The starting design is a 92-residue minibinder that lays its first and third helices against a helical, largely hydrophobic surface of its target, an HTH merR-type domain-containing protein. All structures here are modeled, and every effect on binding is an estimate that no experiment has checked.

Target sequence: MAHVSKRTIDYYTNLGILKAERSQSNYRYYDETAFETLQFIEKCKEMHMPLCEIKEKIEEKKKLLGINEHVSKQVNEVTDHIHRLEAELTELKPLLDELTDSQREKISKSLSGQTTALIQTLILLL

Starting binder: MISLVKVIEAIKEIWGILDPFVSKKDKKDFDKTYKKLKKLAKKLEKIKSKKKKKSKKEKKKIKKLKKKIKKKLFKLLALFEKQEKLLSEANQ

Modelled complex:
């Protein structure tokens, strides 16, 4: 469990970064998703990242996951997707030399964005 | 279970596709971080491959390794985000 003060948790909840739940006995609690988000926030803070940037990364991650209709919680599927992506990129490499500079830049931007989402997910899963 | 080493290797392959668009400094920073990250991931996988209950000392080592791995992953994240931003600005 992360060593984070109650005041800090309340602060994140007020910012909309954490979602609080209520039990039947009306006690506030946080699910595993909130715990994972808290861990991500704490790691970003260790890297001296400003909180506004941390919030932006969390929102960006949510948007990317929401666009992907494949809602899978199973860790094995992430590994399989990565292997398929690697295989496809290996086949793509020789074709990249045939693309214009503009086409290569467009593809490189898309790959950078997808890889960013992957790394963010990997950090949360650890 | 996800093979962390295989995921890290895939990230390196994607970085290689970006290579023509990356500064020499960022290439050096990536390679340095990748090598350290791969070593840390191999150590973590070796410890976790043992099916025996982990001692208190081994659990502490796992926690420390995960922290180091996350730190290196944040460095890779920053490099990819920088590259994405630079490519977006160049195309506008």
């Amino acid at each position: 469990m992360a060593h984070v003060s109650k005041r800090t948790i309340d602060y994140y909840t007020n910012l909309g970064i954490l979602k609080a739940e209520r039990s039947q006995s009306n006690y506030r609690y946080y699910d595993e998703t909130a715990f994972e988000t808290l861990q991500f926030i704490e790691k970003c803070k260790e890297m001296h990242m400003p909180l506004c940037e941390i919030k932006e990364k969390i929102e960006e991650k949510k948007k990317l996951l929401g666009i992907n209709e494949h809602v899978s919680k199973q860790v094995n599927e992430v590994t399989d997707h990565i292997h398929r992506l690697e295989a496809e990129l290996t086949e793509l490499k020789p074709l990249l030399d045939e693309l214009t500079d503009s086409q290569r830049e467009k593809i490189s931007k898309s790959l950078s964005g997808q890889t960013t989402a992957l790394i963010q997910t990997l950090i949360l899963l650890l | 279970m996800i093979s962390l080493v295989k995921v890290i290797e895939a990230i390196k392959e994607i970085w290689g596709i970006l290579d023509p668009f990356v500064s020499k400094k960022d290439k050096k920073d990536f390679d340095k971080t990748y090598k350290k990250l791969k070593k840390l991931a191999k150590k973590l996988e070796k410890i976790k491959s043992k099916k025996k209950k982990k001692s208190k000392k081994e659990k502490k080592k796992i926690k420390k390794l995960k922290k180091k791995i996350k730190k290196k992953l944040f460095k890779l994240l920053a490099l990819f985000e920088k590259q994405e931003k630079l490519l977006s600005e160049a195309n506008q």

From binder helix 1, Val7, Ile11, Ile14 and Ile17 meet a patch that includes target Ile82, Leu89, Leu111 and Ile119. From helix 3, Leu73, Leu77 and Phe80 gather around that same Ile119. Each mutant below changes the parent sequence, meaning the best binder so far.

## Mutant 1: L76S

Binder Leu76, in helix 3, only grazes target Ile119. True or false: L76S strengthens binding.

Prediction: False; binding is essentially unchanged, and the parent stays. Serine grazes Ile119 too, while binder Ile14 gains contact with target Thr115. The position seems too peripheral for its leucine to matter.

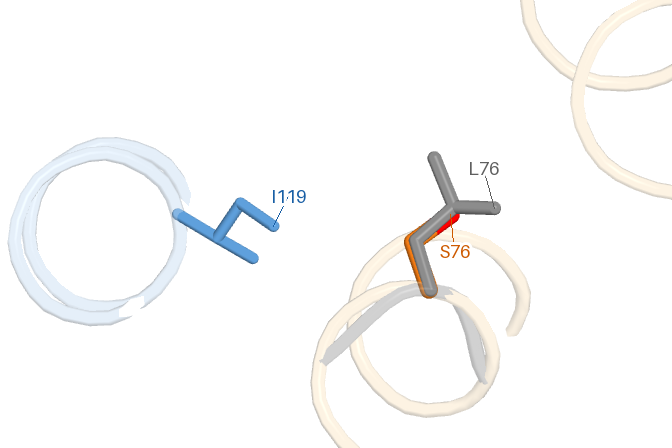
L76S near target Ile119, with the old binder laid onto the new pose, the old side chain gray, the new one orange and the target residue blue. The close-ups each come from a single predicted structure, whose polar contacts are dashed; the description keeps to bonds found in a majority of the models.

## Mutant 2: Q83M and E84A

In binder helix 3, Gln83 brushes target Ser112 and Glu84 rests against it. With Q83M and E84A, would the complex be more or less stable?

Prediction: About equally stable, so neither is kept. Both new residues only skim Ser112, suggesting that extra hydrophobicity finds little use at this polar spot.

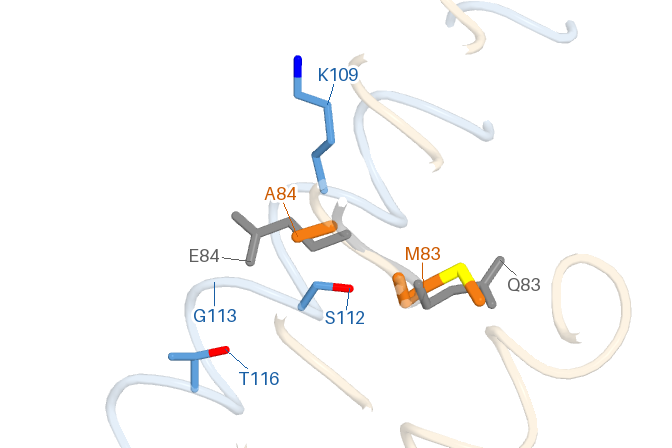
Q83M and E84A with target Lys109, Ser112, Gly113 and Thr116.

## Mutant 3: I17H and E84S

Binder Ile17, in helix 1, nestles among target Leu89, Leu96 and Leu111, while binder Glu84 meets target Ser112. True or false: the I17H and E84S mutant would outperform the parent sequence.

Prediction: False, it would underperform, and it is dropped. No reliable pose emerges to show its contacts. A polar histidine among leucines is the likelier cause, since the previous mutant tolerates losing Glu84.

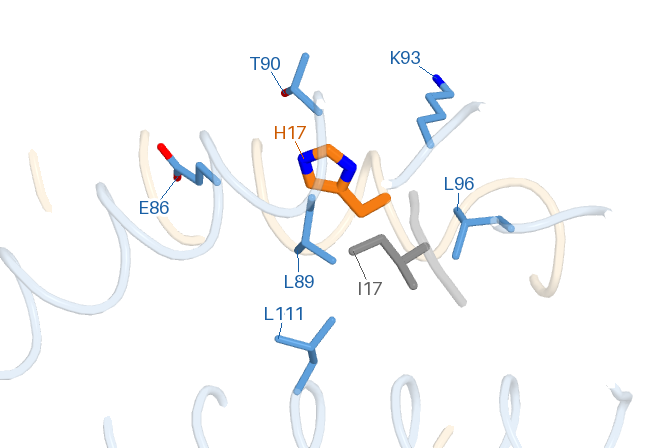
I17H with target residues including Leu89, Leu96 and Leu111.

## Mutant 4: M1S

Met1, in the binder's opening loop, makes a backbone hydrogen bond with target Asn76. Would you keep M1S or drop it?

Prediction: Either way; binding doesn't shift, and the parent stays. Serine finds no lasting contact, and the salt bridge from binder Glu13 to target Lys93 also goes. Neither interaction appears essential.

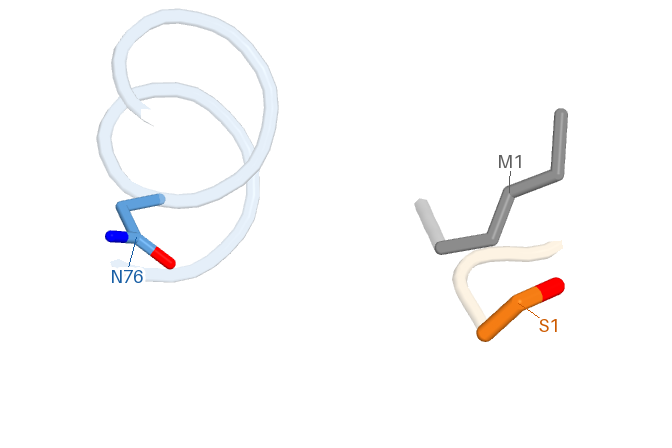
M1S with target Asn76.

## Mutant 5: I2L and I14H

Ile2, in the binder's opening loop, touches target Val75, Val78 and Thr79, and binder Ile14, in helix 1, touches target Leu89. Is it true that I2L with I14H would leave binding unaffected?

Prediction: No, binding would drop, and the pair is discarded. The binder cannot be placed with confidence. Histidine on a hydrophobic face is more suspect than the conservative leucine, though neither is tested alone.

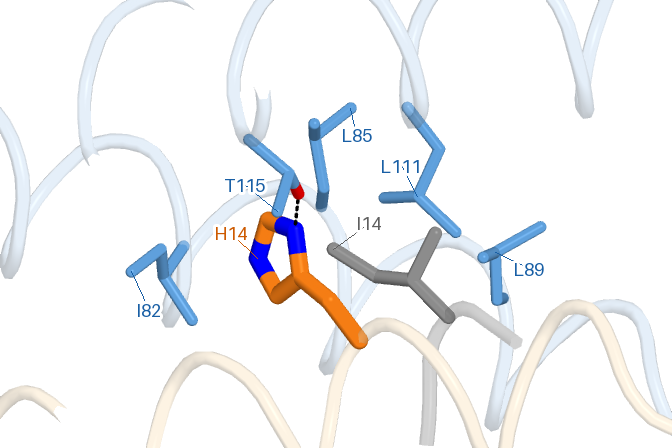
I14H with target Ile82, Leu85, Leu89, Leu111 and Thr115.

## Mutant 6: L73E

Binder Leu73, in helix 3, lies against target Ile119, Leu122 and Ile123. True or false: L73E strengthens binding.

Prediction: False; binding gets weaker, and leucine stays. The mutant's pose is uncertain, but pulling a charged carboxylate out of water and into this nonpolar patch is probably costly.

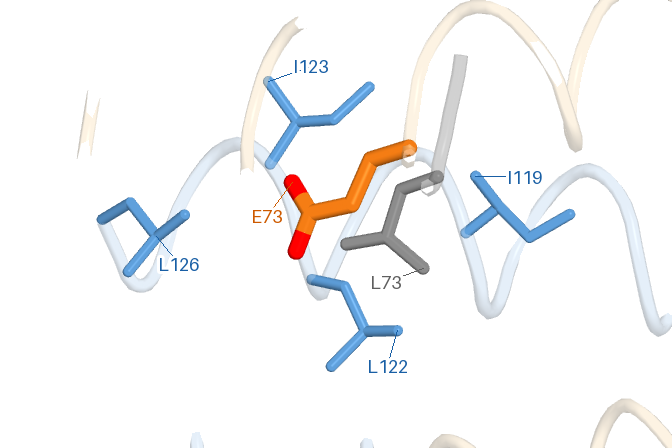
L73E with target Ile119, Leu122, Ile123 and Leu126.

## Mutant 7: K67G and L73G

Binder Lys67, also in helix 3, has no lasting target contact, whereas Leu73 covers the patch just described. With K67G and L73G, would the complex be more or less stable?

Prediction: About equally stable, so the parent stands. Binder Gly73 hardly reaches target Ile119, but the pose shifts, bringing binder Leu4 onto target Leu125 and Leu126 while some other helix 1 contacts disappear. The shift may compensate, and losing the side chain at position 73 seems easier to bear than adding a charge.

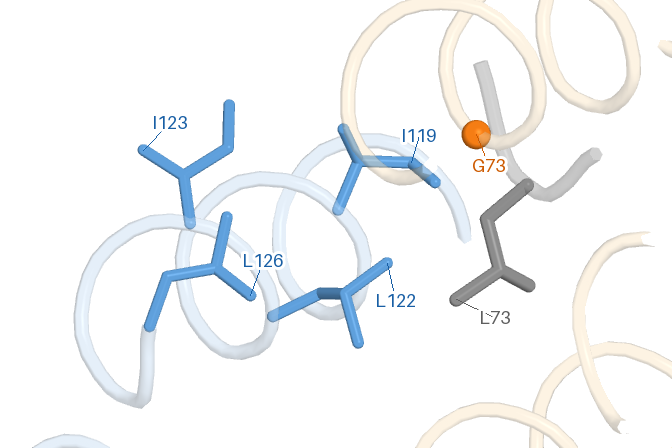
L73G with target Ile119, Leu122, Ile123 and Leu126.

## Mutant 8: F74R

Binder Phe74, in helix 3, leans on target Ile123. True or false: F74R would outperform the parent sequence.

Prediction: False, the two would tie, and phenylalanine stays. Arginine also leans on Ile123, plausibly using its hydrocarbon stem while its charged tip remains exposed.

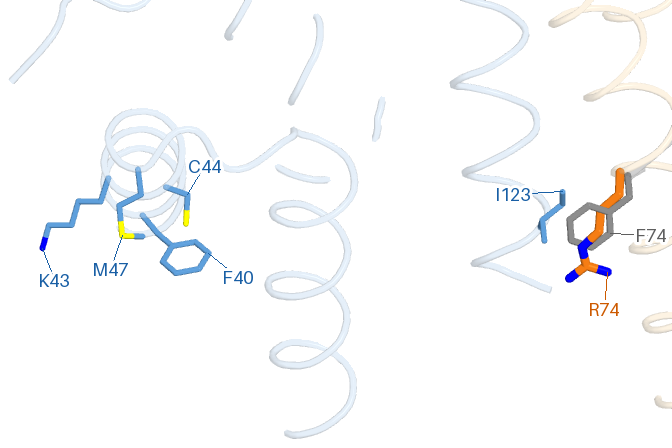
F74R with target Phe40, Lys43, Cys44, Met47 and Ile123.

## Mutant 9: A10L

Binder Ala10, in helix 1, makes only faint contact with target Ile82 and Glu86. Would you keep A10L or drop it?

Prediction: Keep it; binding improves greatly, and this becomes the parent sequence. Leucine presses against both residues, probably filling space that alanine leaves empty while still favoring a helix. Nearby contacts adjust, with binder Ile2 reaching target Ile82 and binder Ile14 reaching target Leu111.

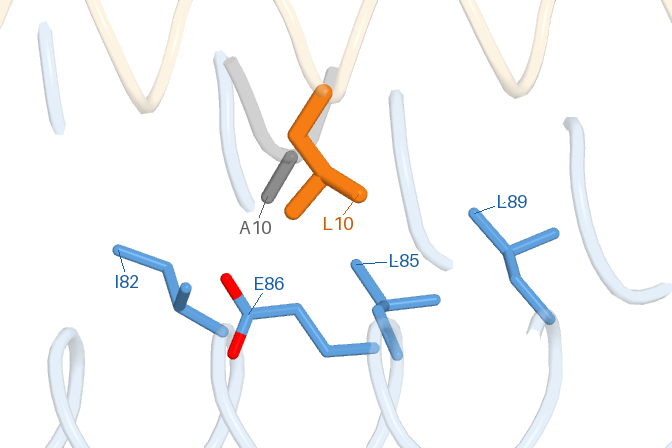
A10L with target Ile82, Leu85, Glu86 and Leu89.

## Mutant 10: I17T and F80W

Binder Ile17 touches target Leu96 and Leu111, and binder Phe80, in helix 3, covers target Ser112, Thr115 and Ile119. Is it true that I17T with F80W would leave binding unaffected?

Prediction: No, binding would drop sharply, and both are discarded. Threonine trades the leucine contacts for a backbone hydrogen bond with target Ser108. Tryptophan keeps phenylalanine's partners and adds hydrogen bonding to Ser112. Lost hydrophobic packing, the bulkier ring or both could outweigh the new bonds.

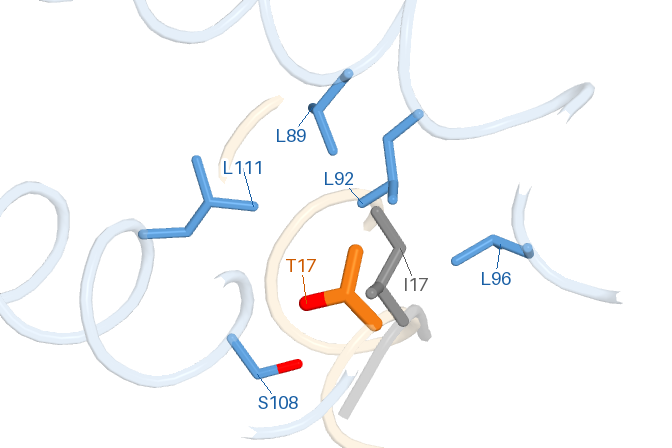
I17T with target Leu89, Leu92, Leu96, Ser108 and Leu111.

## Mutant 11: L18N

Binder Leu18, in helix 1, rests on target Ser108. True or false: L18N strengthens binding.

Prediction: False; binding is essentially unchanged, and leucine stays. Asparagine hydrogen-bonds to target Ser108 and Ser112, while some hydrophobic contacts along binder helix 1 disappear. The serines suit a polar partner, but these bonds may simply replace bonds to water.

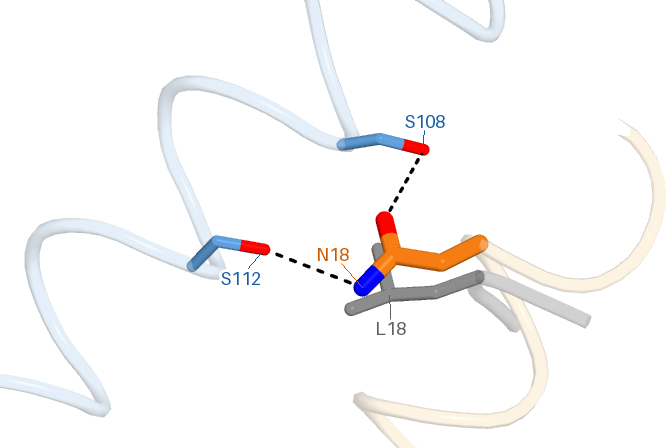
L18N with target Ser108 and Ser112.

## Mutant 12: L77A and E81Q

In binder helix 3, Leu77 contacts target Thr116, Ile119 and Gln120, and Glu81 contacts the same threonine. With L77A and E81Q, would the complex be more or less stable?

Prediction: More stable, and both enter the parent sequence. Alanine retains only Ile119, glutamine makes a backbone hydrogen bond with Thr116, and binder Lys70 gains target Ile123. Less bulk and less charge may let the helix settle better, but neither mutation can be credited separately.

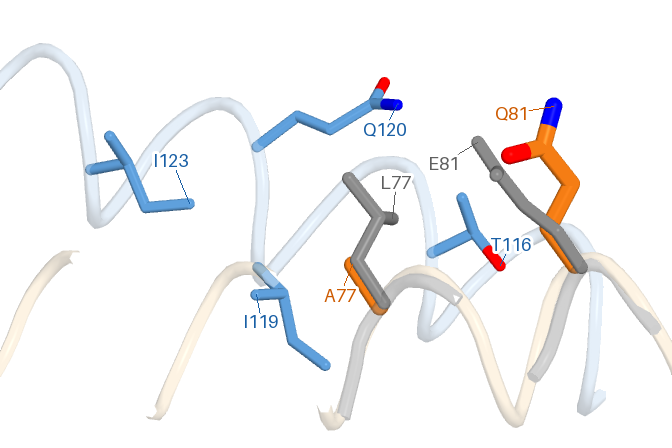
L77A and E81Q with target Thr116, Ile119, Gln120 and Ile123.

## Mutant 13: F74L and F80W

Binder Phe74 meets target Ile123, and binder Phe80 meets target Ser112, Thr115 and Ile119. True or false: the F74L and F80W mutant would outperform the parent sequence.

Prediction: False, it would underperform by a wide margin, and it is dropped. Both positions keep their partners, though binder Ala77 loses target Ile119, so the contacts explain little. Tryptophan falls under suspicion because both mutants carrying it fare far worse, while position 74 tolerates even arginine.

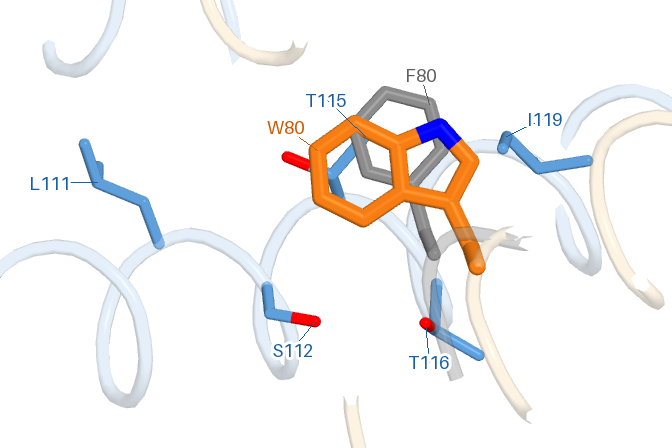
F80W with target Leu111, Ser112, Thr115, Thr116 and Ile119.

## Mutant 14: I2F and I14V

Binder Ile2 now touches target Ile82, and binder Ile14 touches target Leu85, Leu89 and Leu111. Would you keep I2F with I14V or drop the pair?

Prediction: Keep it; binding improves, and both join the parent sequence. Phenylalanine spans target Val78, Ile82, Leu122 and Leu125. Valine holds Leu89 and Leu111 but gives up Leu85, which binder Leu10 picks up. The ring's wider hydrophobic reach and this repacking may both help, though their effects are not separated.

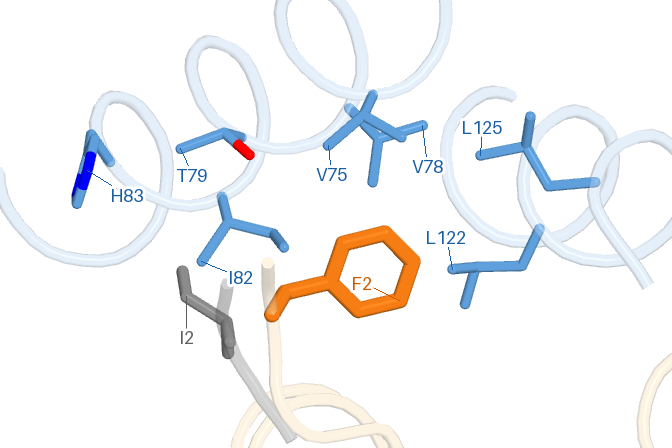
I2F with target residues including Val78, Ile82, Leu122 and Leu125.

## Mutant 15: I11F and A77Q

Binder Ile11, in helix 1, sits against target Thr115 and Ile119, and binder Ala77 shares the latter. Is it true that I11F with A77Q would leave binding unaffected?

Prediction: Yes, essentially unaffected, so neither is kept. Phenylalanine adds target Leu118 and Leu122, and glutamine hydrogen-bonds to target Gln120 and the Thr116 backbone. Binder Val7, Leu10 and Ile17 lose contacts, however, which may cancel the gains.

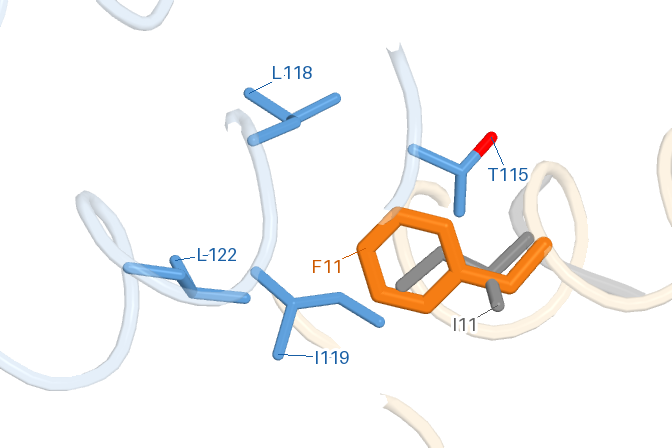
I11F with target Thr115, Leu118, Ile119 and Leu122.

## Mutant 16: L18I

Binder Leu18 still rests on target Ser108. True or false: L18I strengthens binding.

Prediction: False; binding stays about the same, and the parent stands. Isoleucine touches target Ser108 and Ser112, while binder Pro20 loses target Arg104. Small polar serines probably offer little reward for a different hydrophobic shape.

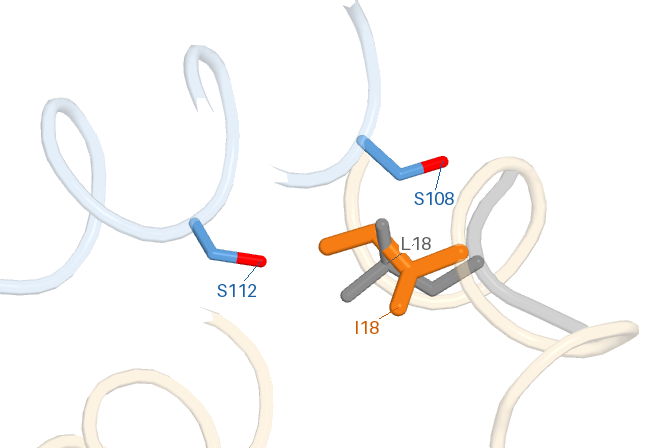
L18I with target Ser108 and Ser112.

## Mutant 17: K6P

Binder Lys6, in helix 1, has no persistent target contact in the current parent. With K6P, would the complex be more or less stable?

Prediction: Less stable, so lysine stays. Proline makes no steady contact either, and binder Phe2 loses target Ile82. Lacking a backbone amide hydrogen, proline may distort the helix and displace the loop before it.

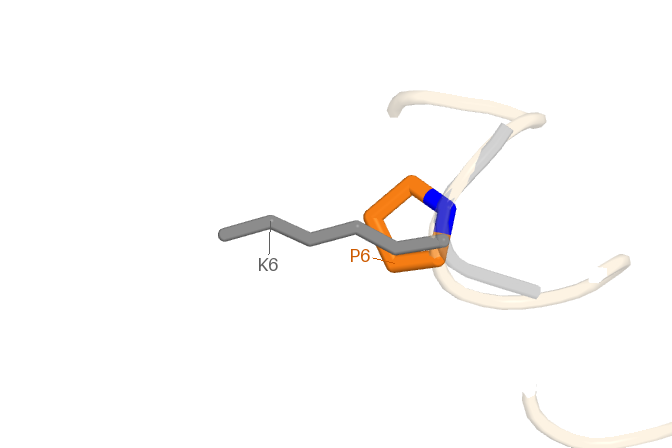
K6P, with no target residue close enough to be drawn.

## Mutant 18: L73R and Q83M

Binder Leu73 lies against target Ile119 and Ile123, and binder Gln83 brushes target Ser112. True or false: the L73R and Q83M mutant would outperform the parent sequence.

Prediction: False, it would fall far behind, and it is dropped. No dependable pose emerges. Arginine is the likelier cause, since Q83M is tolerated in an earlier pair and the opposite charge at position 73 also hurts.

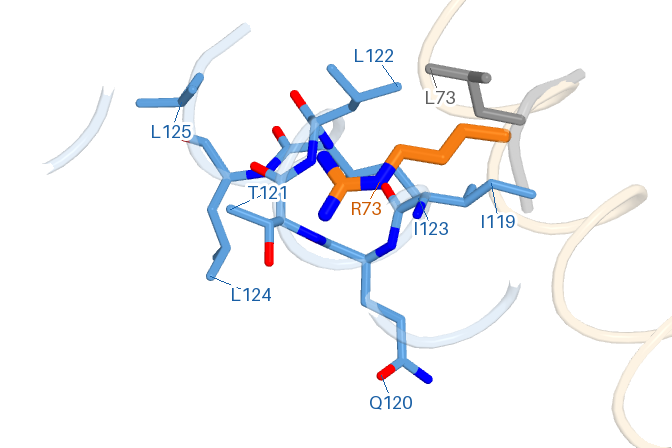
L73R laid onto the parent's pose, with target residues including Ile119, Leu122 and Ile123.

## What does this target want from a binder?

The best design is mutant 14, which carries I2F, A10L, I14V, L77A and E81Q. It is predicted to bind far better than the starting design, with a confidently modeled interface.

Final binder: MFSLVKVIELIKEVWGILDPFVSKKDKKDFDKTYKKLKKLAKKLEKIKSKKKKKSKKEKKKIKKLKKKIKKKLFKLAALFQKQEKLLSEANQ

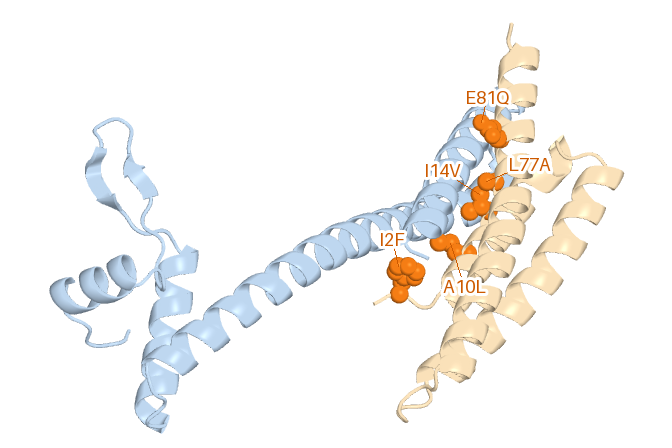
The whole final complex, with the target pale blue, the binder pale orange and side chains that differ from the start as orange spheres.

The predictions favor a continuous hydrophobic face at binder positions 2, 7, 10, 11, 14 and 17. Leucine at 10, against target Ile82, Leu85 and Glu86, is the clearest single gain, and an aromatic ring at 2 paired with valine at 14 adds more. On binder helix 3, they favor an uncharged residue such as leucine at 73, phenylalanine at 80, and small Ala77 together with neutral Gln81, facing the target stretch from Ser112 to Ile123.

Binder positions 1, 18, 74, 76, 83 and 84 appear more forgiving, and extra contacts or hydrogen bonds do not by themselves raise predicted binding. The predictions argue against either charge at 73 and against proline at 6. Less certainly, because the evidence comes from paired mutations, they also disfavor polar side chains at 14 and 17 and tryptophan at 80.